A nanobody against the acetyltransferase YwnH

A glutamate on a helix of phosphinothricin acetyltransferase YwnH, our target, offers its negative charge to a lysine of the starting nanobody. No binding has been measured: every structure and outcome here is a computational prediction.

Target sequence: MRVRLAEPKDTVSIAAIYNQGIEERSSTFETAPRSLADMLDRINAMERYPVLVMVDEANQVFGWAGLSSYRGRACYDGIADFSIYLDRSVRGEGLGKQLLQSLLAEAEARGFWKVLSRIFTFNHASLALCEACGFRQVGVYEKHACLEGRWLDCVIVERLFPINQPA

Starting nanobody: QVQLVESGGGLVQAGGSLRLSCTASGYTSGIYVMAWYRQAPGKERELVAAINGFGRTLYADSVKGRFTISRDNTKNTVSLQMDSLKPEDTAVYYCNAKVRFRDNLVFEQFWGQGTQVTVSS

Predicted structure:
Amino acid sequence: MRVRLAEPKDTVSIAAIYNQGIEERSSTFETAPRSLADMLDRINAMERYPVLVMVDEANQVFGWAGLSSYRGRACYDGIADFSIYLDRSVRGEGLGKQLLQSLLAEAEARGFWKVLSRIFTFNHASLALCEACGFRQVGVYEKHACLEGRWLDCVIVERLFPINQPA
Amino acid sequence: QVQLVESGGGLVQAGGSLRLSCTASGYTSGIYVMAWYRQAPGKERELVAAINGFGRTLYADSVKGRFTISRDNTKNTVSLQMDSLKPEDTAVYYCNAKVRFRDNLVFEQFWGQGTQVTVSS
Repeated sequence: MRVRLAEPKDTVSIAAIYNQGIEERSSTFETAPRSLADMLDRINAMERYPVLVMVDEANQVFGWAGLSSYRGRACYDGIADFSIYLDRSVRGEGLGKQLLQSLLAEAEARGFWKVLSRIFTFNHASLALCEACGFRQVGVYEKHACLEGRWLDCVIVERLFPINQPA
Repeated sequence: QVQLVESGGGLVQAGGSLRLSCTASGYTSGIYVMAWYRQAPGKERELVAAINGFGRTLYADSVKGRFTISRDNTKNTVSLQMDSLKPEDTAVYYCNAKVRFRDNLVFEQFWGQGTQVTVSS
């Protein structure tokens, strides 16, 4: 397994892996599949917010991770949200750590001073992965999402890159 | 592969100055942070100063106002000007580079051999 930047040819696999998370109700607030056009647009706009893929020797995609905008105010310009997804077939094999570490190094190299995410409290695997990669748990938003009639709590996690903080 | 060679260490009296230099060679286009770390006997290695590809700097609180990191991108050289030296600054100083290898997105850190700085009272 190796990590590289996503390319337009990866769009179908990226969308399929993302949509596994929707089907499982485990990693996203969305309940409808994302379109190929949405994913292609993201891949074609990677100058600020990279998308990475984890691939095998045959270039088959088994995971992806990406940055996205946090908020549209200039004082937050160095902050990005992150997301990470592994195909069902490879979960629990330590590959998540490799992919997230690559995303963090890419974020630091691009000048971000923080990455963050909201993670459902029941998603113990993602919380453990973030801890292993040096994230701090900031706190819990109680009843932050309503998904199919259930109120869900979210842990806020953050990772700083002090070298990139404005003086 | 990236190779880092430090120079400029030595013995100096308290209140004196030294200038450390570190020259990078090899795959230098992938370097995105360069830093100085130090390790005193019986202590953990600690960050002293860092500089990124945008010229932004970071300093440990213990050296702020006394040390200045700078980078000459044309020579792939990072320097640490150390003024107002104290006996507590005695350590082996290591150059460090964080490197992004574009073909595989492999991310590695490389270390120099270290240079001794000794500050006598």

Numbering runs sequentially along each chain, not by an antibody scheme. That glutamate is Glu108, paired with binder Lys98, and its helix is flanked by the target's N-terminal strand and C-terminal segment. Each design mutates the template, meaning the best binder so far.

1. Should Arg100→Tyr be made in CDR3, recognition of the target is predicted to deteriorate sharply. The arginine forms a salt bridge with target Glu106 and rests against Ala109; the variant has no reliable pose. Tyrosine removes a positive charge near target Arg110, but losing the salt bridge presumably costs more.

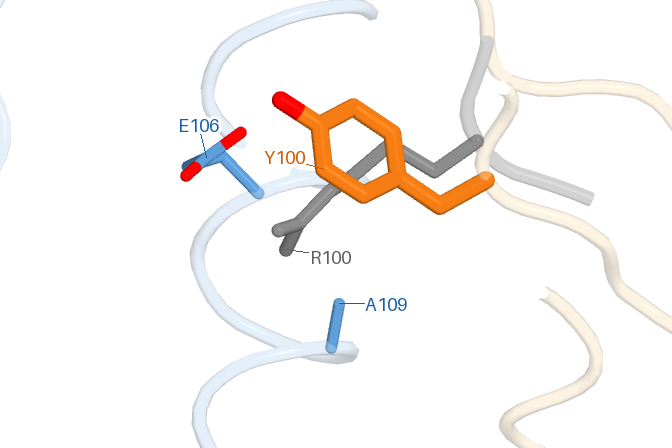
Arg100→Tyr beside target Glu106 and Ala109, with the old side chain gray, the new one orange and target residues blue. These views use one predicted model apiece and draw its polar contacts as dashes; the description keeps to bonds found in a majority of the models.

2. In the model, Arg56→Phe in CDR2 renders the binder far less sticky toward the target. Arginine lies along target Asn164, Gln165 and Pro166, whereas the variant cannot be placed confidently. This largely polar tail may suit a side chain capable of hydrogen bonding better than a hydrophobic ring.

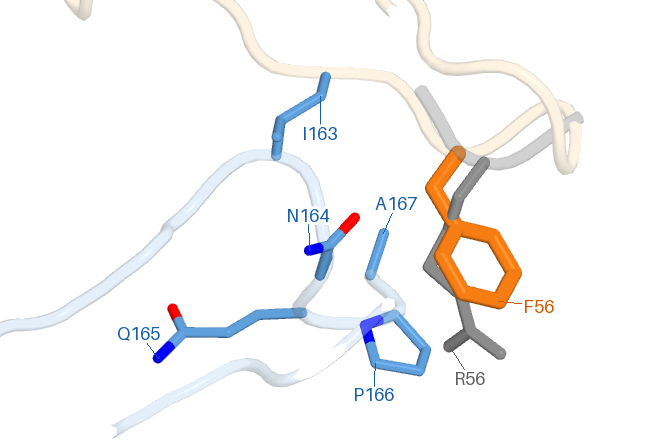
Arg56→Phe beside target Ile163 through Ala167.

3. The Tyr32→Asn variant, altered in CDR1, is expected to bind worse. Tyrosine covers target Glu108 and Ala109, while asparagine reaches only Ala109. Contacts shift elsewhere too, with binder Phe54 leaving target Arg110. A broad ring seems to cover this helix better than a short amide.

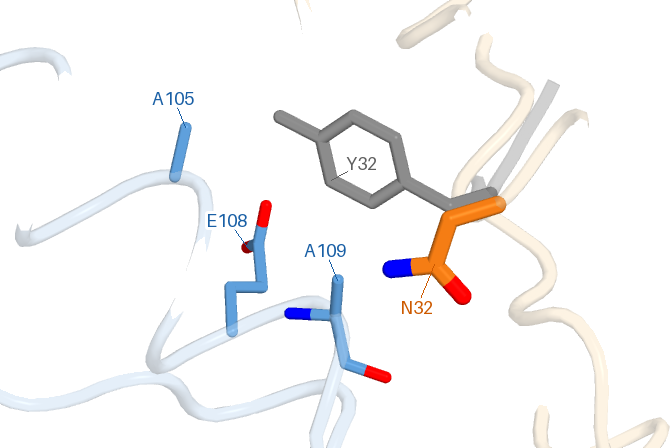
Tyr32→Asn beside target Ala105, Glu108 and Ala109.

4. With Arg56→Asn and Leu105→Phe, predicted binding is on par with the template, which stays. Asparagine trades arginine's packing for a hydrogen bond to the backbone of target Asn164. In CDR3, phenylalanine keeps leucine's contacts with target Val3, Arg4, Leu5 and Leu52, and adds Glu106. Both may be tolerated, or their effects may cancel.

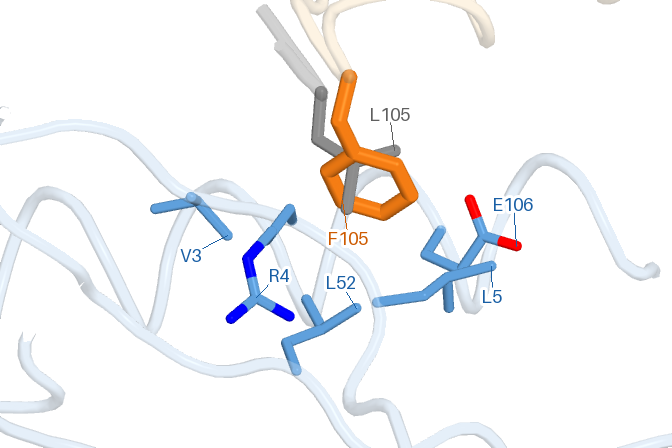
Leu105→Phe beside target Val3, Arg4, Leu5, Leu52 and Glu106.

5. There is reason to expect that Tyr32→Met with Asn52→Leu makes binding much weaker. No dependable pose emerges. The pair removes the ring from the target helix and, in CDR2, an amide that touches target Ile163 and hydrogen-bonds to Asn164. Leucine cannot make that bond, but this design cannot apportion the loss.

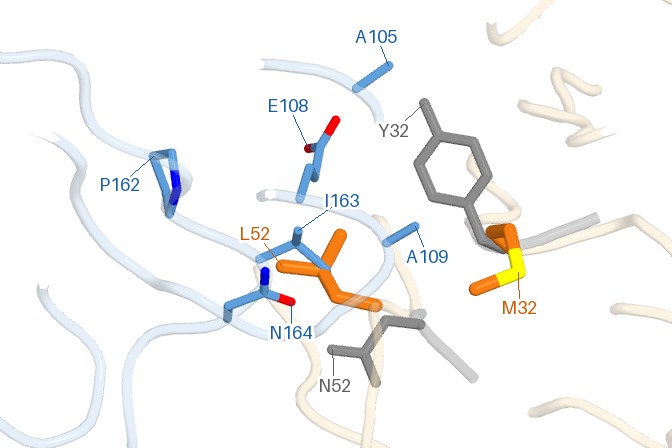
Tyr32→Met and Asn52→Leu, laid onto the template's pose, near target Glu108, Ala109, Ile163 and Asn164.

6. Should Leu58→Lys and Leu105→Arg be combined, modelled recognition falls steeply, leaving the pose uncertain. Binder Leu58, in CDR2, sits against target Pro162 and Ile163, and Leu105 against the strand patch around target Val3 and Leu5. Charges are plausibly costly on these greasy surfaces, and the new arginine could also be repelled by target Arg4.

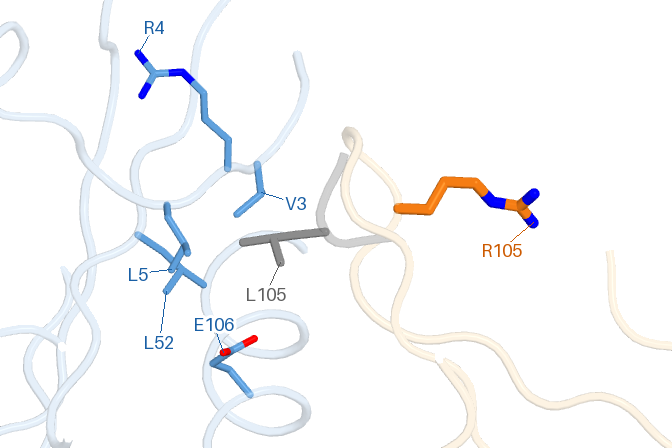
Leu105→Arg, laid onto the template's pose, near target Val3, Arg4, Leu5 and Leu52.

7. On its own, Tyr32→Met renders the binder much less sticky in the prediction. Tyrosine's fit over target Glu108 and Ala109 gives way to no convincing pose, so this mutation alone could account for design 5. Methionine is sizeable and hydrophobic, which suggests that the flat ring itself matters.

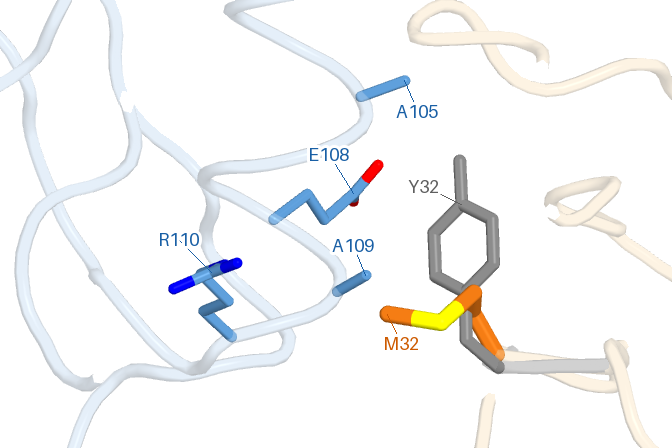
Tyr32→Met, laid onto the template's pose, near target Ala105, Glu108, Ala109 and Arg110.

8. The variant carrying Ile51→Pro and Phe107→Val is expected to bind far worse. Binder Ile51 only grazes target Ile163, while Phe107, in CDR3, lies on target Ser102 and Ala105. The variant finds no clear placement. Proline might distort the start of CDR2, or valine might fit the helix poorly.

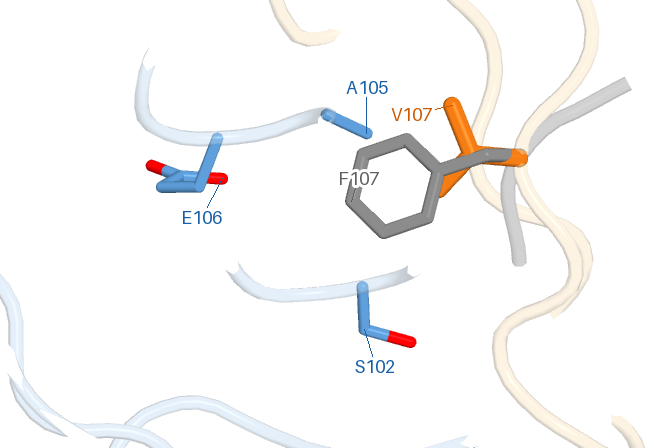
Phe107→Val beside target Ser102, Ala105 and Glu106.

9. Asn52→Glu leaves the binder far looser than the template, according to the model. Asparagine's contacts with target Ile163 and Asn164 have no counterpart in a trustworthy pose. Glutamate is longer, charged and unable to donate a hydrogen bond, so the spot probably prefers a compact neutral amide.

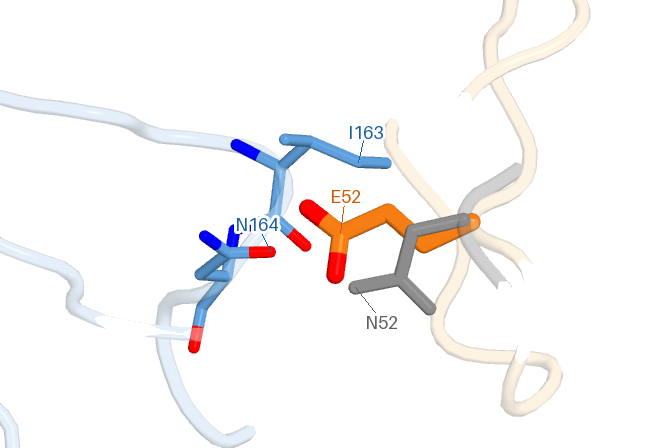
Asn52→Glu, laid onto the template's pose, near target Ile163 and Asn164.

10. We should expect Asn52→Pro with Phe107→Val to make binding much weaker. Again the pose is unresolved. Proline lacks the amide that bonds to target Asn164, and valine replaces the ring on Ser102 and Ala105. Both designs containing this valine also introduce a proline, so its own effect remains unknown.

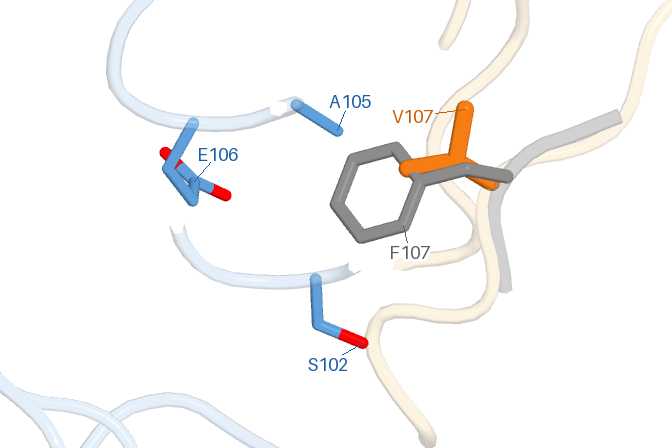
Phe107→Val near target Ser102, Ala105 and Glu106.

11. Should Ser29→Asp and Val33→Ile be made in CDR1, recognition is predicted to improve. Position 29 has no lasting target contact either way. Valine only brushes target Ile163, whereas isoleucine packs against both Ile163 and Glu108. Its extra carbon may fill a gap, although neither mutation is tested alone. This pair becomes the template.

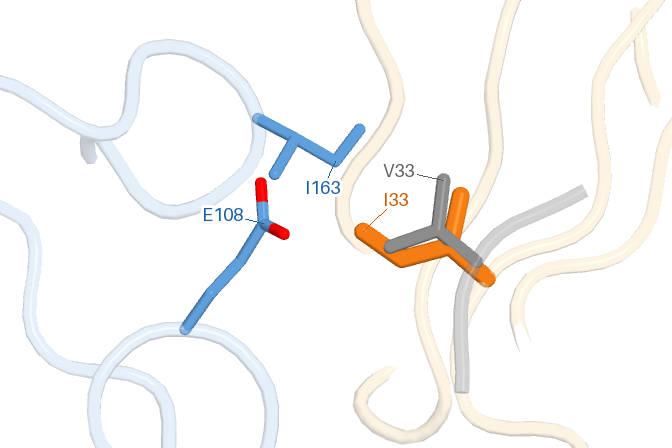
Val33→Ile beside target Glu108 and Ile163.

12. As modelled, Asn104→Thr with Val106→Ser renders the binder less sticky. In CDR3, asparagine skims target Arg2 and Val3; threonine gains a backbone-to-backbone hydrogen bond with Val3. Serine grazes target Ser102, where valine had no steady partner, and binder Phe107 trades target Glu106 for Gln101. These contacts do not readily explain the decline.

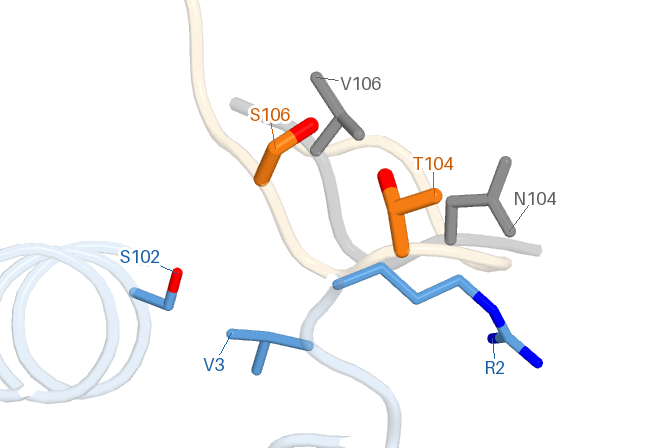
Asn104→Thr and Val106→Ser near target Arg2, Val3 and Ser102.

13. The Met34→Leu variant is expected to bind about equally. Neither side chain at this CDR1 position holds a contact with the target. The position usually faces a nanobody's core, where a similar hydrophobic residue may change little. The template keeps methionine.

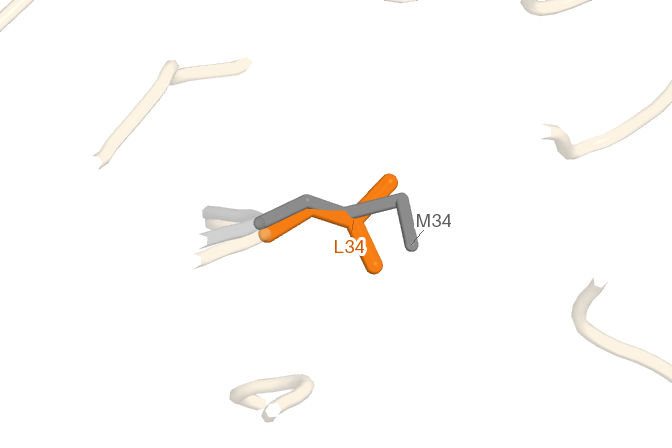
Met34→Leu, with no target residue close enough to be drawn.

14. With Tyr32→Thr and Asn104→Tyr, the binder is predicted to be looser than the template. Threonine keeps target Ala109 but loses Glu108, as asparagine did in design 3. Tyr104 goes beyond its predecessor's glancing touch, hydrogen-bonding to target Arg2 and packing against Arg2 and Arg4. Those gains may not repay the missing ring at 32.

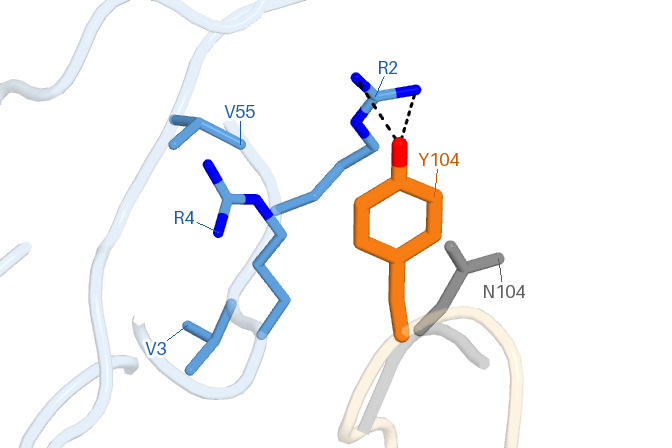
Asn104→Tyr beside target Arg2, Val3, Arg4 and Val55.

15. The computation gives reason to expect that Arg102→Pro makes binding stronger. Neither residue has a persistent target contact, so any explanation is indirect. Proline may stiffen CDR3 in a useful shape, and it removes a positive charge from a loop approaching target Arg2 and Arg4. It joins the template.

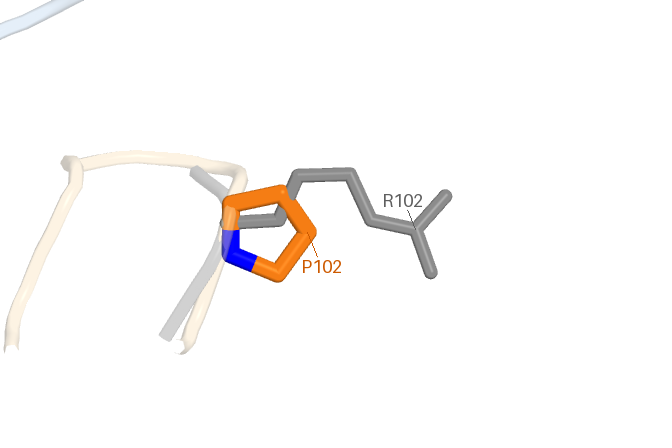
Arg102→Pro, with no target residue near enough to be drawn.

16. Should Ile33→Met be made, predicted recognition deteriorates greatly. Both side chains lie against target Glu108 and Ile163, so the contacts offer no explanation. Branched isoleucine may fill the space more snugly than flexible methionine.

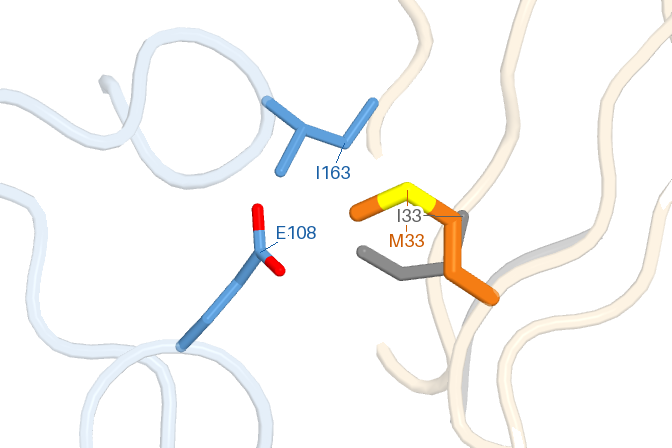
Ile33→Met beside target Glu108 and Ile163.

17. In the model, Phe101→Tyr with Phe107→Pro renders the binder stickier. Position 101 stays clear of the target. Phe107 now rests on target Ala105 and Glu106; proline instead meets Gln101, Ser102 and Ala105. Binder Tyr32 gains target Ala105, binder Asp103 and Asn104 engage target Arg2, and binder Arg100 no longer crowds target Arg110. The loop seems to settle better, though neither mutation can be credited alone. Both enter the template.

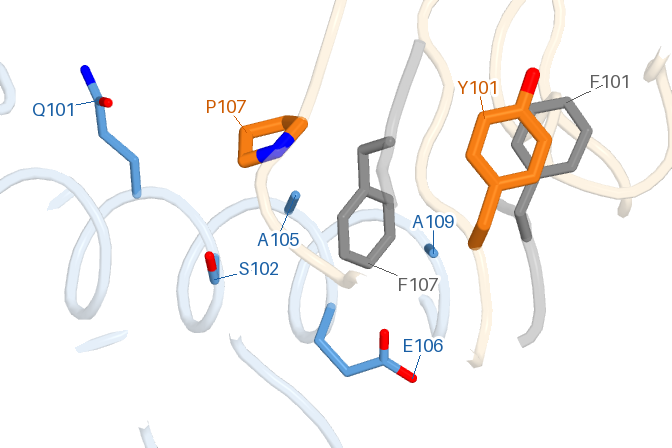
Phe101→Tyr and Phe107→Pro near target Gln101, Ser102, Ala105, Glu106 and Ala109.

18. The variant with Ile33→Pro and Asp103→Glu is expected to bind far worse. Proline loses isoleucine's contact with target Ile163 and scarcely reaches Glu108. Glutamate retains aspartate's backbone hydrogen bond to target Arg2. Lost packing at 33 is the likelier cause, although the pair is not separated.

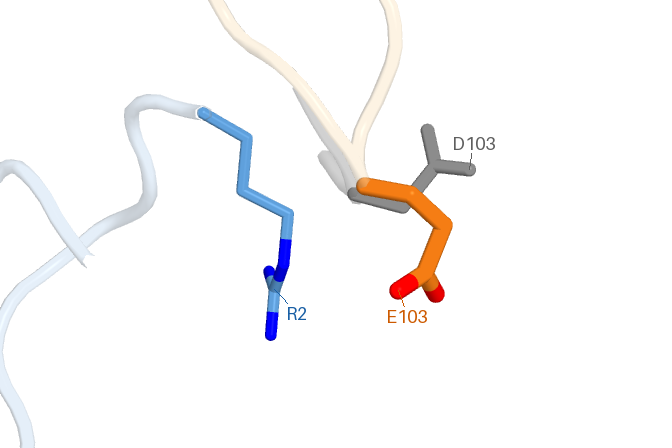
Asp103→Glu beside target Arg2.

The best binder overall is design 17, carrying Ser29→Asp, Val33→Ile, Phe101→Tyr, Arg102→Pro and Phe107→Pro. Its interface is confidently modelled, and it is predicted to bind far better than the start.

Final nanobody: QVQLVESGGGLVQAGGSLRLSCTASGYTDGIYIMAWYRQAPGKERELVAAINGFGRTLYADSVKGRFTISRDNTKNTVSLQMDSLKPEDTAVYYCNAKVRYPDNLVPEQFWGQGTQVTVSS

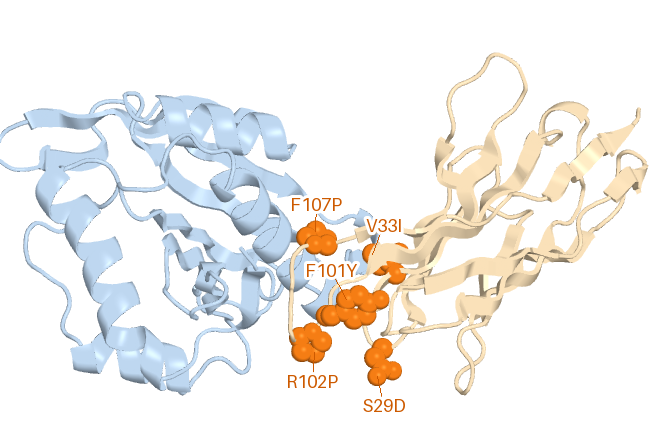
The final complex, with the target pale blue, the binder pale orange and side chains that differ from the start as orange spheres.

What does this target want? Along its helix, the predictions favor an aromatic ring at binder position 32 over target Ala105, Glu108 and Ala109, and a branched hydrophobic residue at 33 between target Glu108 and Ile163. Binder Arg100 supplies positive charge to target Glu106, as the untested Lys98 does to Glu108. At the C-terminal segment, they favor binder Asn52 for its hydrogen bond to target Asn164, a polar residue at 56 and probably a nonpolar one at 58. The target's strand patch appears to want leucine or phenylalanine at binder position 105, in a CDR3 with proline at 102 and the Tyr101 and Pro107 pair.

The predictions argue against replacing binder Tyr32, Asn52 or Arg100, against methionine at 33 and against phenylalanine at 56. On evidence from paired mutations only, they also disfavor proline at 33, 51 or 52 and positive charge at 58 or 105.